How can a binder bury hydrophobic side chains that lie among charged groups and exposed backbone, without stranding those polar atoms away from water? That is the problem at this site on a putative transcriptional regulator, and the binder is an antibody Fv. All structures and binding effects here are computed, not measured, and may be mistaken.

Target: MNNTIREIIKNKNLKTIEVIRKVGVAKSYFYDVMNGASIPSLQIARRISDELEVPLDELFPEETFETRN

Starting design: VH: QVQLVQSGAEVKKPGSSVKVSCKASGGTFSRYSISWVRQAPGQGLEWMGGIIIRLGTTNYAQKFQGRVTITADESTSTAYMELSSLRSEDTAVYYCARGAIVINIERDTISYIRDIWGQGTTVTVSS VL: QSALTQPASVSASPGQSITISCTGTSSDIGGRGSVSWYQQHPGKAPKLLIFDVNKRPSGVSHRFSGSKSGNTASLTISGLQAEDEADYYCSSHYSAIQSVFGTGTKVTVL

Computed backbone of the complex, before any changes:
């Protein structure tokens, strides 16, 4: 597991299927991201962050560098 | 700035274990991931496993499952890799590497990198 | 997990350009995974050369460039210099800790 999505959903007593619906992605894609089988786009990562009400750096707890083009 | 310094060379007998340390300086250790990569003489790089420090989460390559244990001590900013039941084929240089996340806003991407590497620890397994 | 395929060796004269291929699958190189390249001089640790397909870390010469198409990534070294003689590895980084490396390419400067 390379992110905290599953833990946060569990700790906040959320329904995973409702989170998926609100984020607006395919169910299989969301499970792939949550299980670390796919790296999300930044936009999708931000939607998950917003829906779970946690900062992006809590979802992906490593040091983060920003680059442009 | 950020550095990873590994423990010194080891000579081991078959059947024993080795524990290599990787001490970080600079940065915020709890925000790292640490990967372990080995290289046998004349061979390529082989990923062994890693740890996400803040989560305590580990993942191991299937080849090493059951023989490798990766741990970290936040109070000393040190990660460890222990390999048990050593064989002559385990003779290699063992590296630790820091993982980091790169965000590219214009490309809308998240990427993972290994930007800082330790100097390597030579482990020789011979009778 | 199969290693990513690289040519075993490439050689050229100083000033020439070379390209090193790295072939994987749609689930690593061809997917959304992070493609990186590492340079390793004899007896030294690997050094990050290229990340995210084509980005250079601070301090890496612009003579190094990267690209990918389909399931193949490429590293190009332009204006080849003696110090470029080293081993080069591609990698696909799946997660914070999971990686697969290429088989490695020895570059010889003639």

Numbering is sequential along each chain. Binder residues are marked heavy or light, and unmarked residues are the target's. Each variant is compared with its parent, the best design so far.

## Variant 1

Heavy A100 rests against F65, and heavy I110 against I39 and L42. What does heavy A100->V + heavy I110->V do?

Result: Predicted affinity decreases sharply, and no reliable complex emerges. Crowding at the first position or lost hydrophobic contact at the second could be responsible.

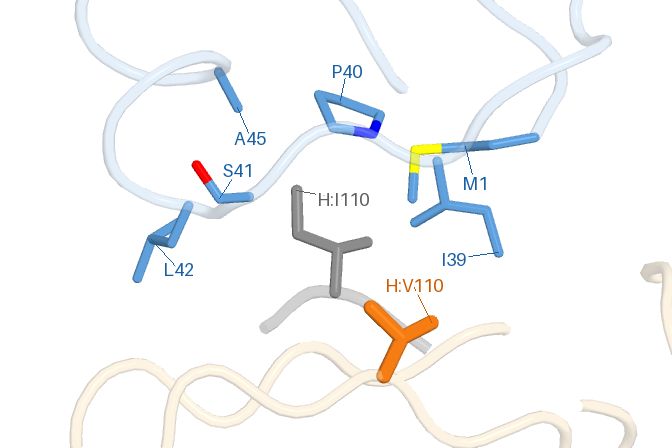
Heavy I110->V near I39 and L42, with the old side chain gray, the new one orange and target residues blue. The close-ups each come from a single predicted structure, whose polar contacts are dashed; the description keeps to bonds found in a majority of the models.

## Variant 2

Heavy I52 touches N2, while heavy I103 contacts L42 and T64 and pairs its backbone with F65 and T67. How does heavy I52->N + heavy I103->M fare?

Result: It is a better predicted binder and becomes the parent. Both positions keep their contacts. Heavy I110 gains M1 and heavy I113 gains F65, although heavy R31 loses its salt bridge to D57. Asparagine may suit the polar N2, or flexible methionine may settle better against L42, but neither is tested alone.

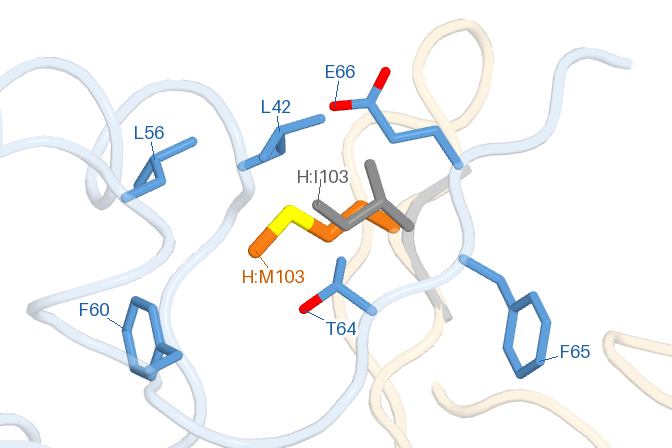
Heavy I103->M near L42, T64 and F65.

## Variant 3

Heavy Y32 has no lasting target contact, and heavy N104 hydrogen-bonds to T67. What follows from heavy Y32->F + heavy N104->K?

Result: The pair is strongly disfavored by the calculation, which cannot place the binder with confidence. Losing the T67 bond or bringing positive charge near R68 might contribute.

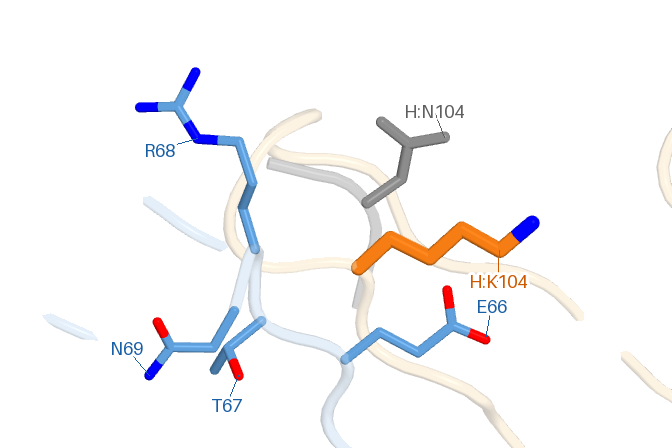
Heavy N104->K near T67 and R68.

## Variant 4

Heavy A100 now contacts E63 and F65, and heavy I110 lies against M1, I39 and L42. What about heavy A100->S + heavy I110->L?

Result: This is a far poorer predicted binder, with no dependable binding geometry. Both mutations are modest, suggesting that at least one position is particular about polarity or shape.

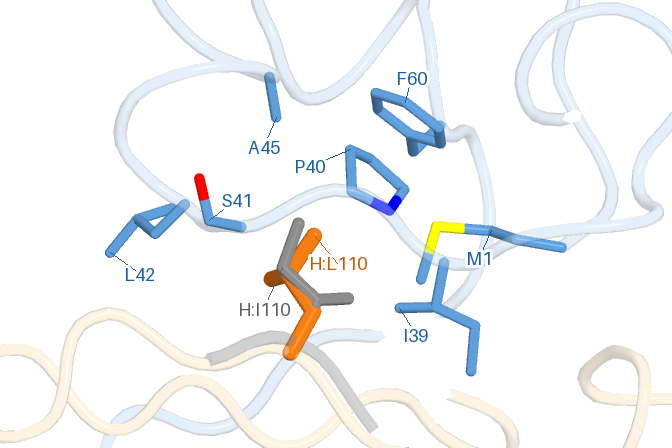
Heavy I110->L near M1, I39 and L42.

## Variant 5

The ring of heavy Y32 has no consistent target partner. Does heavy Y32->S matter?

Result: Predicted affinity is essentially unchanged, and the parent stays. Serine finds no partner either, and heavy I113 loses F65. The ring appears dispensable.

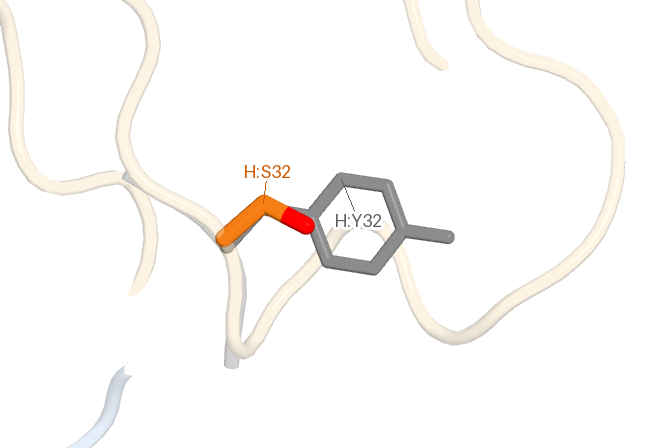
Heavy Y32->S, with no target residue close enough to draw.

## Variant 6

Heavy R98 lies against E63. What is the effect of heavy R98->T?

Result: The variant underperforms in silico. Threonine makes no steady target contact, heavy A100 loses E63 and heavy I113 loses F65. Arginine's reach and positive charge probably suit this acidic stretch.

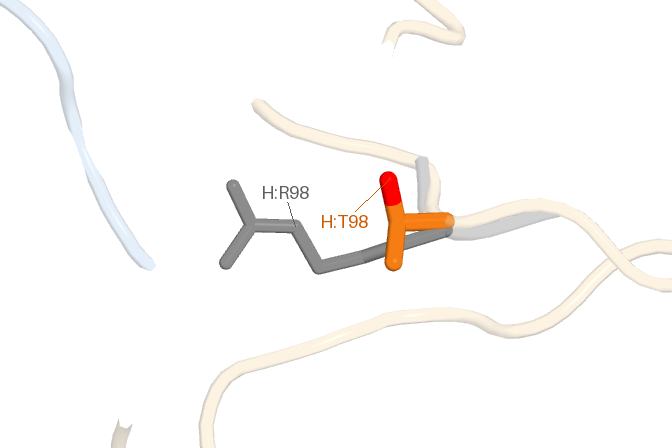
Heavy R98->T, with the old binder laid onto the new pose and no target residue near enough to draw.

## Variant 7

Heavy I101 contacts F60, E62 and T64 and pairs its backbone with E63 and F65. Heavy E106 touches R68 and bonds to the N69 backbone. How does heavy I101->S + heavy E106->N compare?

Result: It is expected to hurt greatly, and the binder's placement becomes uncertain. Either the lost hydrophobic bulk or the lost negative charge beside R68 could explain this.

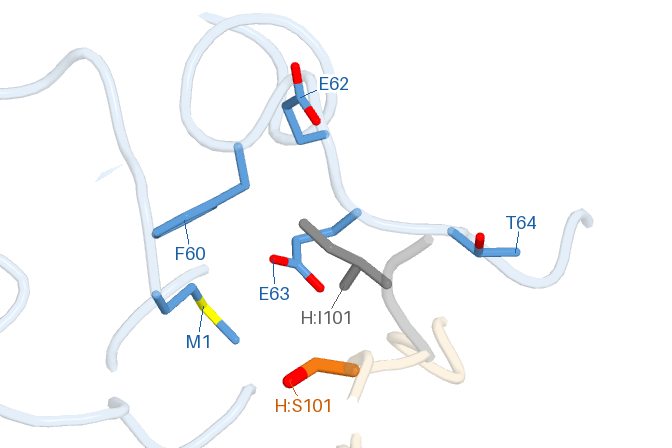
Heavy I101->S near F60, E62 and T64.

## Variant 8

Heavy N52 sits against N2. What happens with heavy N52->F?

Result: Predicted affinity decreases steeply, leaving no trustworthy model of the complex. Since both isoleucine and asparagine fit here, the ring's size is a likelier cause than its hydrophobicity.

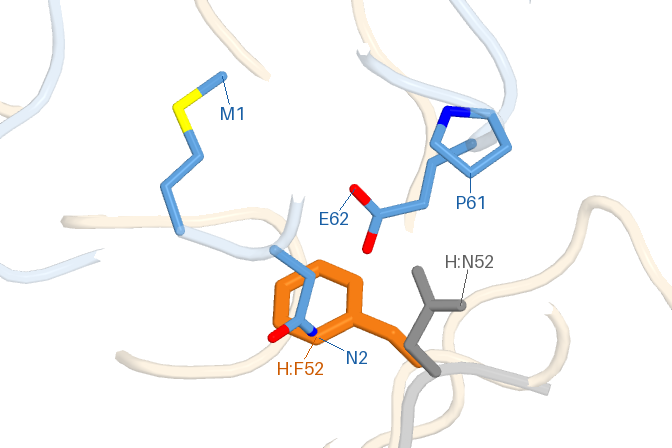
Heavy N52->F laid onto the parent's pose, near M1, N2 and E62.

## Variant 9

Heavy N104 hydrogen-bonds to T67. What does heavy N104->Y bring?

Result: It gives a poorer predicted binder. Tyrosine bonds to and leans on R68 instead, and the binder shifts. Despite new bonds from heavy N52 and heavy R54, heavy A100 loses E63 and F65. The larger side chain may pull CDR-H3 out of position.

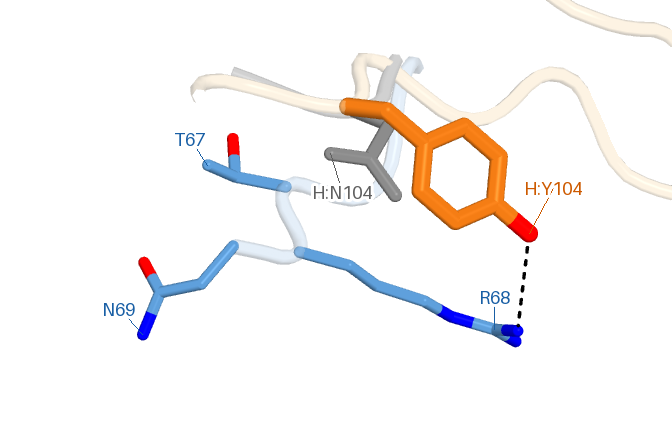
Heavy N104->Y near T67, R68 and N69.

## Variant 10

Heavy I105 touches R68 and shares a backbone hydrogen bond with T67. How does heavy I105->S fare?

Result: Predicted affinity increases, making this the parent. Serine only grazes L42, and the former contacts disappear, so the contacts do not explain the gain.

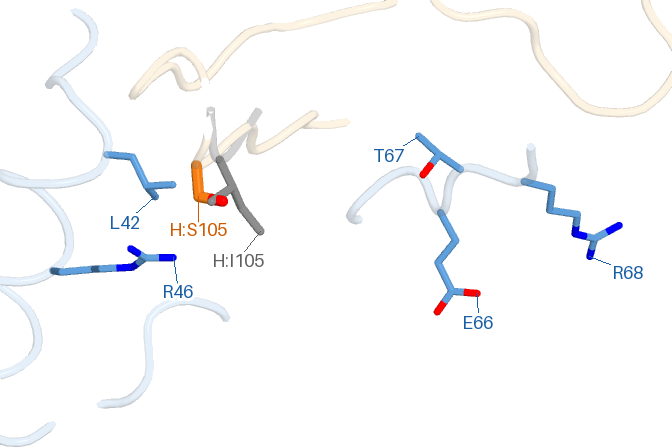
Heavy I105->S near L42, T67 and R68.

## Variant 11

Heavy D108 hydrogen-bonds to the backbone of L42 and Q43, and heavy I113 rests on F65. What comes of heavy D108->P + heavy I113->R?

Result: The variant badly underperforms in silico and yields no convincing complex. Proline lacks both the carboxylate and a backbone NH, while arginine puts charge beside an aromatic ring. Either could be costly.

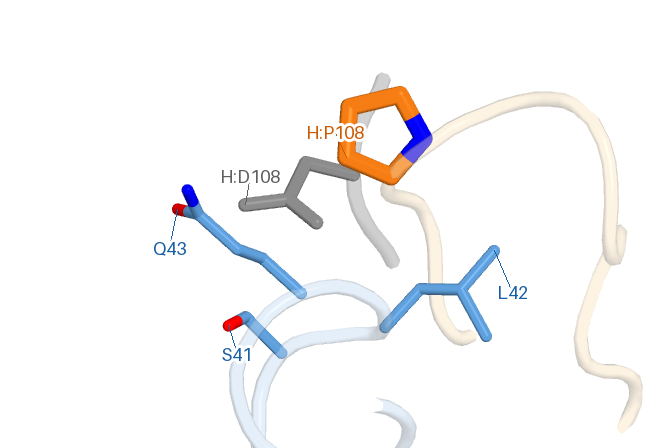
Heavy D108->P near S41, L42 and Q43.

## Variant 12

Heavy A100 contacts F65, while heavy Y112 just brushes E62. What does heavy A100->Y + heavy Y112->T do?

Result: The calculation strongly disfavors it and settles on no clear placement. Tyrosine may be too large for the alanine's space, though removing the other ring could also matter.

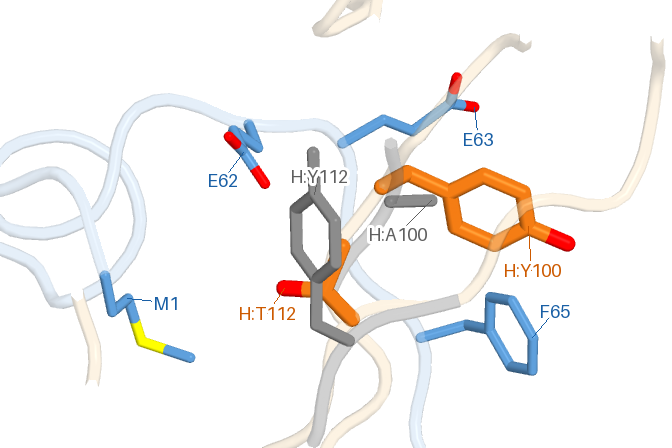
Heavy A100->Y + heavy Y112->T near E62, E63 and F65.

## Variant 13

Heavy I110 lies against M1, I39 and L42, and light I97 against A37. What about heavy I110->S + light I97->P?

Result: The pair is expected to hurt. Serine trades those hydrophobic contacts for a bond to the P40 backbone, proline scarcely reaches A37, and heavy D108 loses its backbone pairing with L42. Uncovering the hydrophobic patch is a plausible cause, but proline may share responsibility.

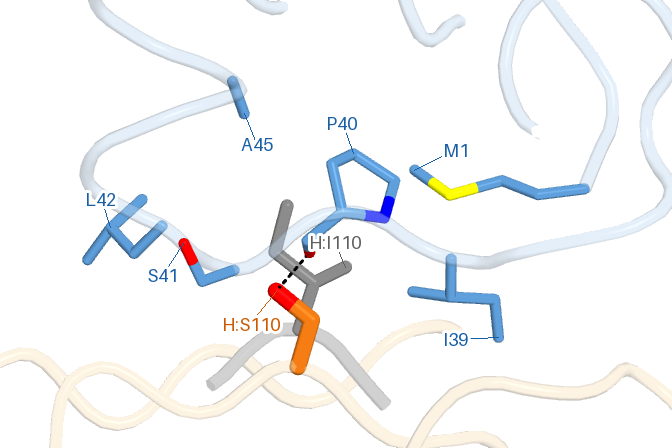
Heavy I110->S near I39, P40 and L42.

## Variant 14

Light A96 sits against G36. What is the effect of light A96->I?

Result: This is a much poorer predicted binder, without a reliable bound arrangement. There is probably too little room for a bulky, branched side chain so near the target's backbone.

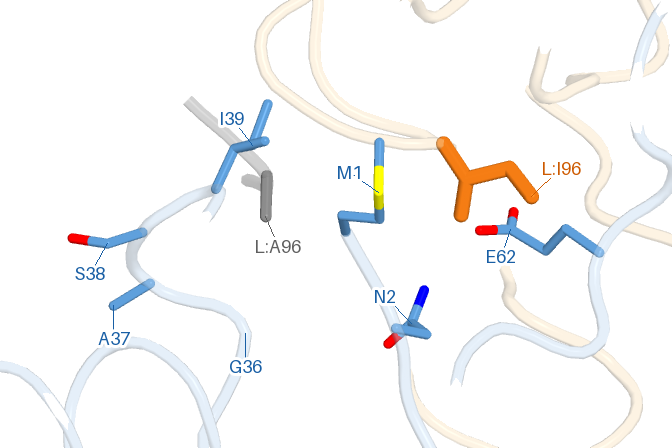
Light A96->I laid onto the parent's pose, near G36, A37 and I39.

## Variant 15

Heavy S105 grazes L42, and light A96 touches G36. How does heavy S105->I + light A96->S compare?

Result: It outperforms the parent in silico and replaces it. Heavy I105 regains T67 and R68, light S96 lightly touches I39, and the backbones of heavy S30, heavy R31 and heavy Y32 gain bonds to N2. Only light A96->S separates this design from the already surpassed variant 2, so serine earns the credit over that design. Its effect may be indirect, through how the target's N-terminus sits.

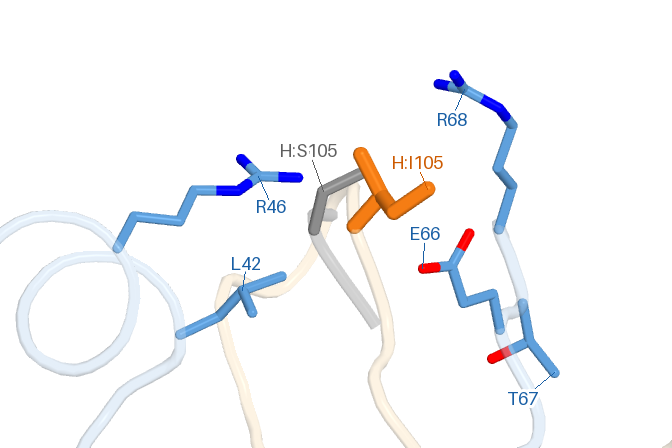
Heavy S105->I near L42, T67 and R68.

## Variant 16

Heavy D108 contacts L42 and Q43 and bonds to their backbone, while light S96 brushes I39. What follows from heavy D108->G + light S96->A?

Result: Predicted affinity decreases greatly. Glycine keeps only the backbone pairing with L42, the binder moves, and the CDR-H1 bonds to N2 vanish. Undoing the serine probably costs something, and losing aspartate's hold on Q43 may add to it.

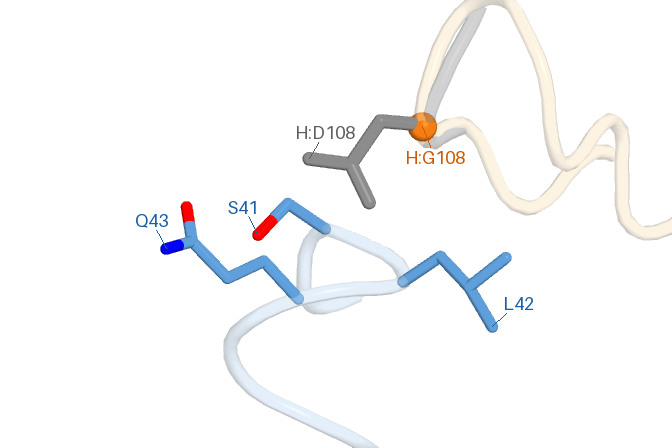
Heavy D108->G near S41, L42 and Q43.

## What the target wants

Variant 15 is the best design and a far better predicted binder than the start. It carries heavy I52->N + heavy I103->M + light A96->S.

Final design: VH: QVQLVQSGAEVKKPGSSVKVSCKASGGTFSRYSISWVRQAPGQGLEWMGGINIRLGTTNYAQKFQGRVTITADESTSTAYMELSSLRSEDTAVYYCARGAIVMNIERDTISYIRDIWGQGTTVTVSS VL: QSALTQPASVSASPGQSITISCTGTSSDIGGRGSVSWYQQHPGKAPKLLIFDVNKRPSGVSHRFSGSKSGNTASLTISGLQAEDEADYYCSSHYSSIQSVFGTGTKVTVL

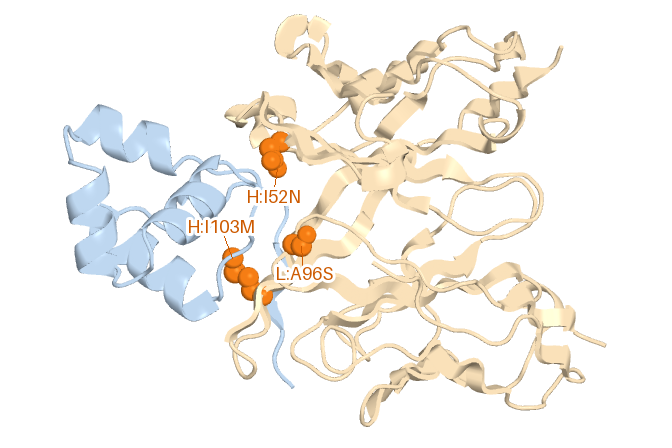
The final complex, with the target pale blue, the binder pale orange and side chains that differ from the start as orange spheres.

The predictions favor an interface carried by CDR-H3, where heavy I101, heavy M103 and heavy I105 pair their backbones with E63, F65 and T67. They favor hydrophobic side chains at heavy 101 and heavy 103, and isoleucine at heavy 110 over M1, I39 and L42. Around these, they prefer matched polar groups: heavy R98 by E63, asparagine at heavy 104, and heavy D108 at the backbone of L42 and Q43. Small polar residues suit heavy 52 and light 96, while heavy 32 appears not to need its ring.

The calculations argue against bulk at heavy 52, heavy 104 and light 96, and against trading heavy R98 for a short neutral residue. Every variant that replaces heavy A100, heavy I101, heavy D108 or heavy I110 is also disfavored, but each carries a second mutation, so those individual preferences are less certain.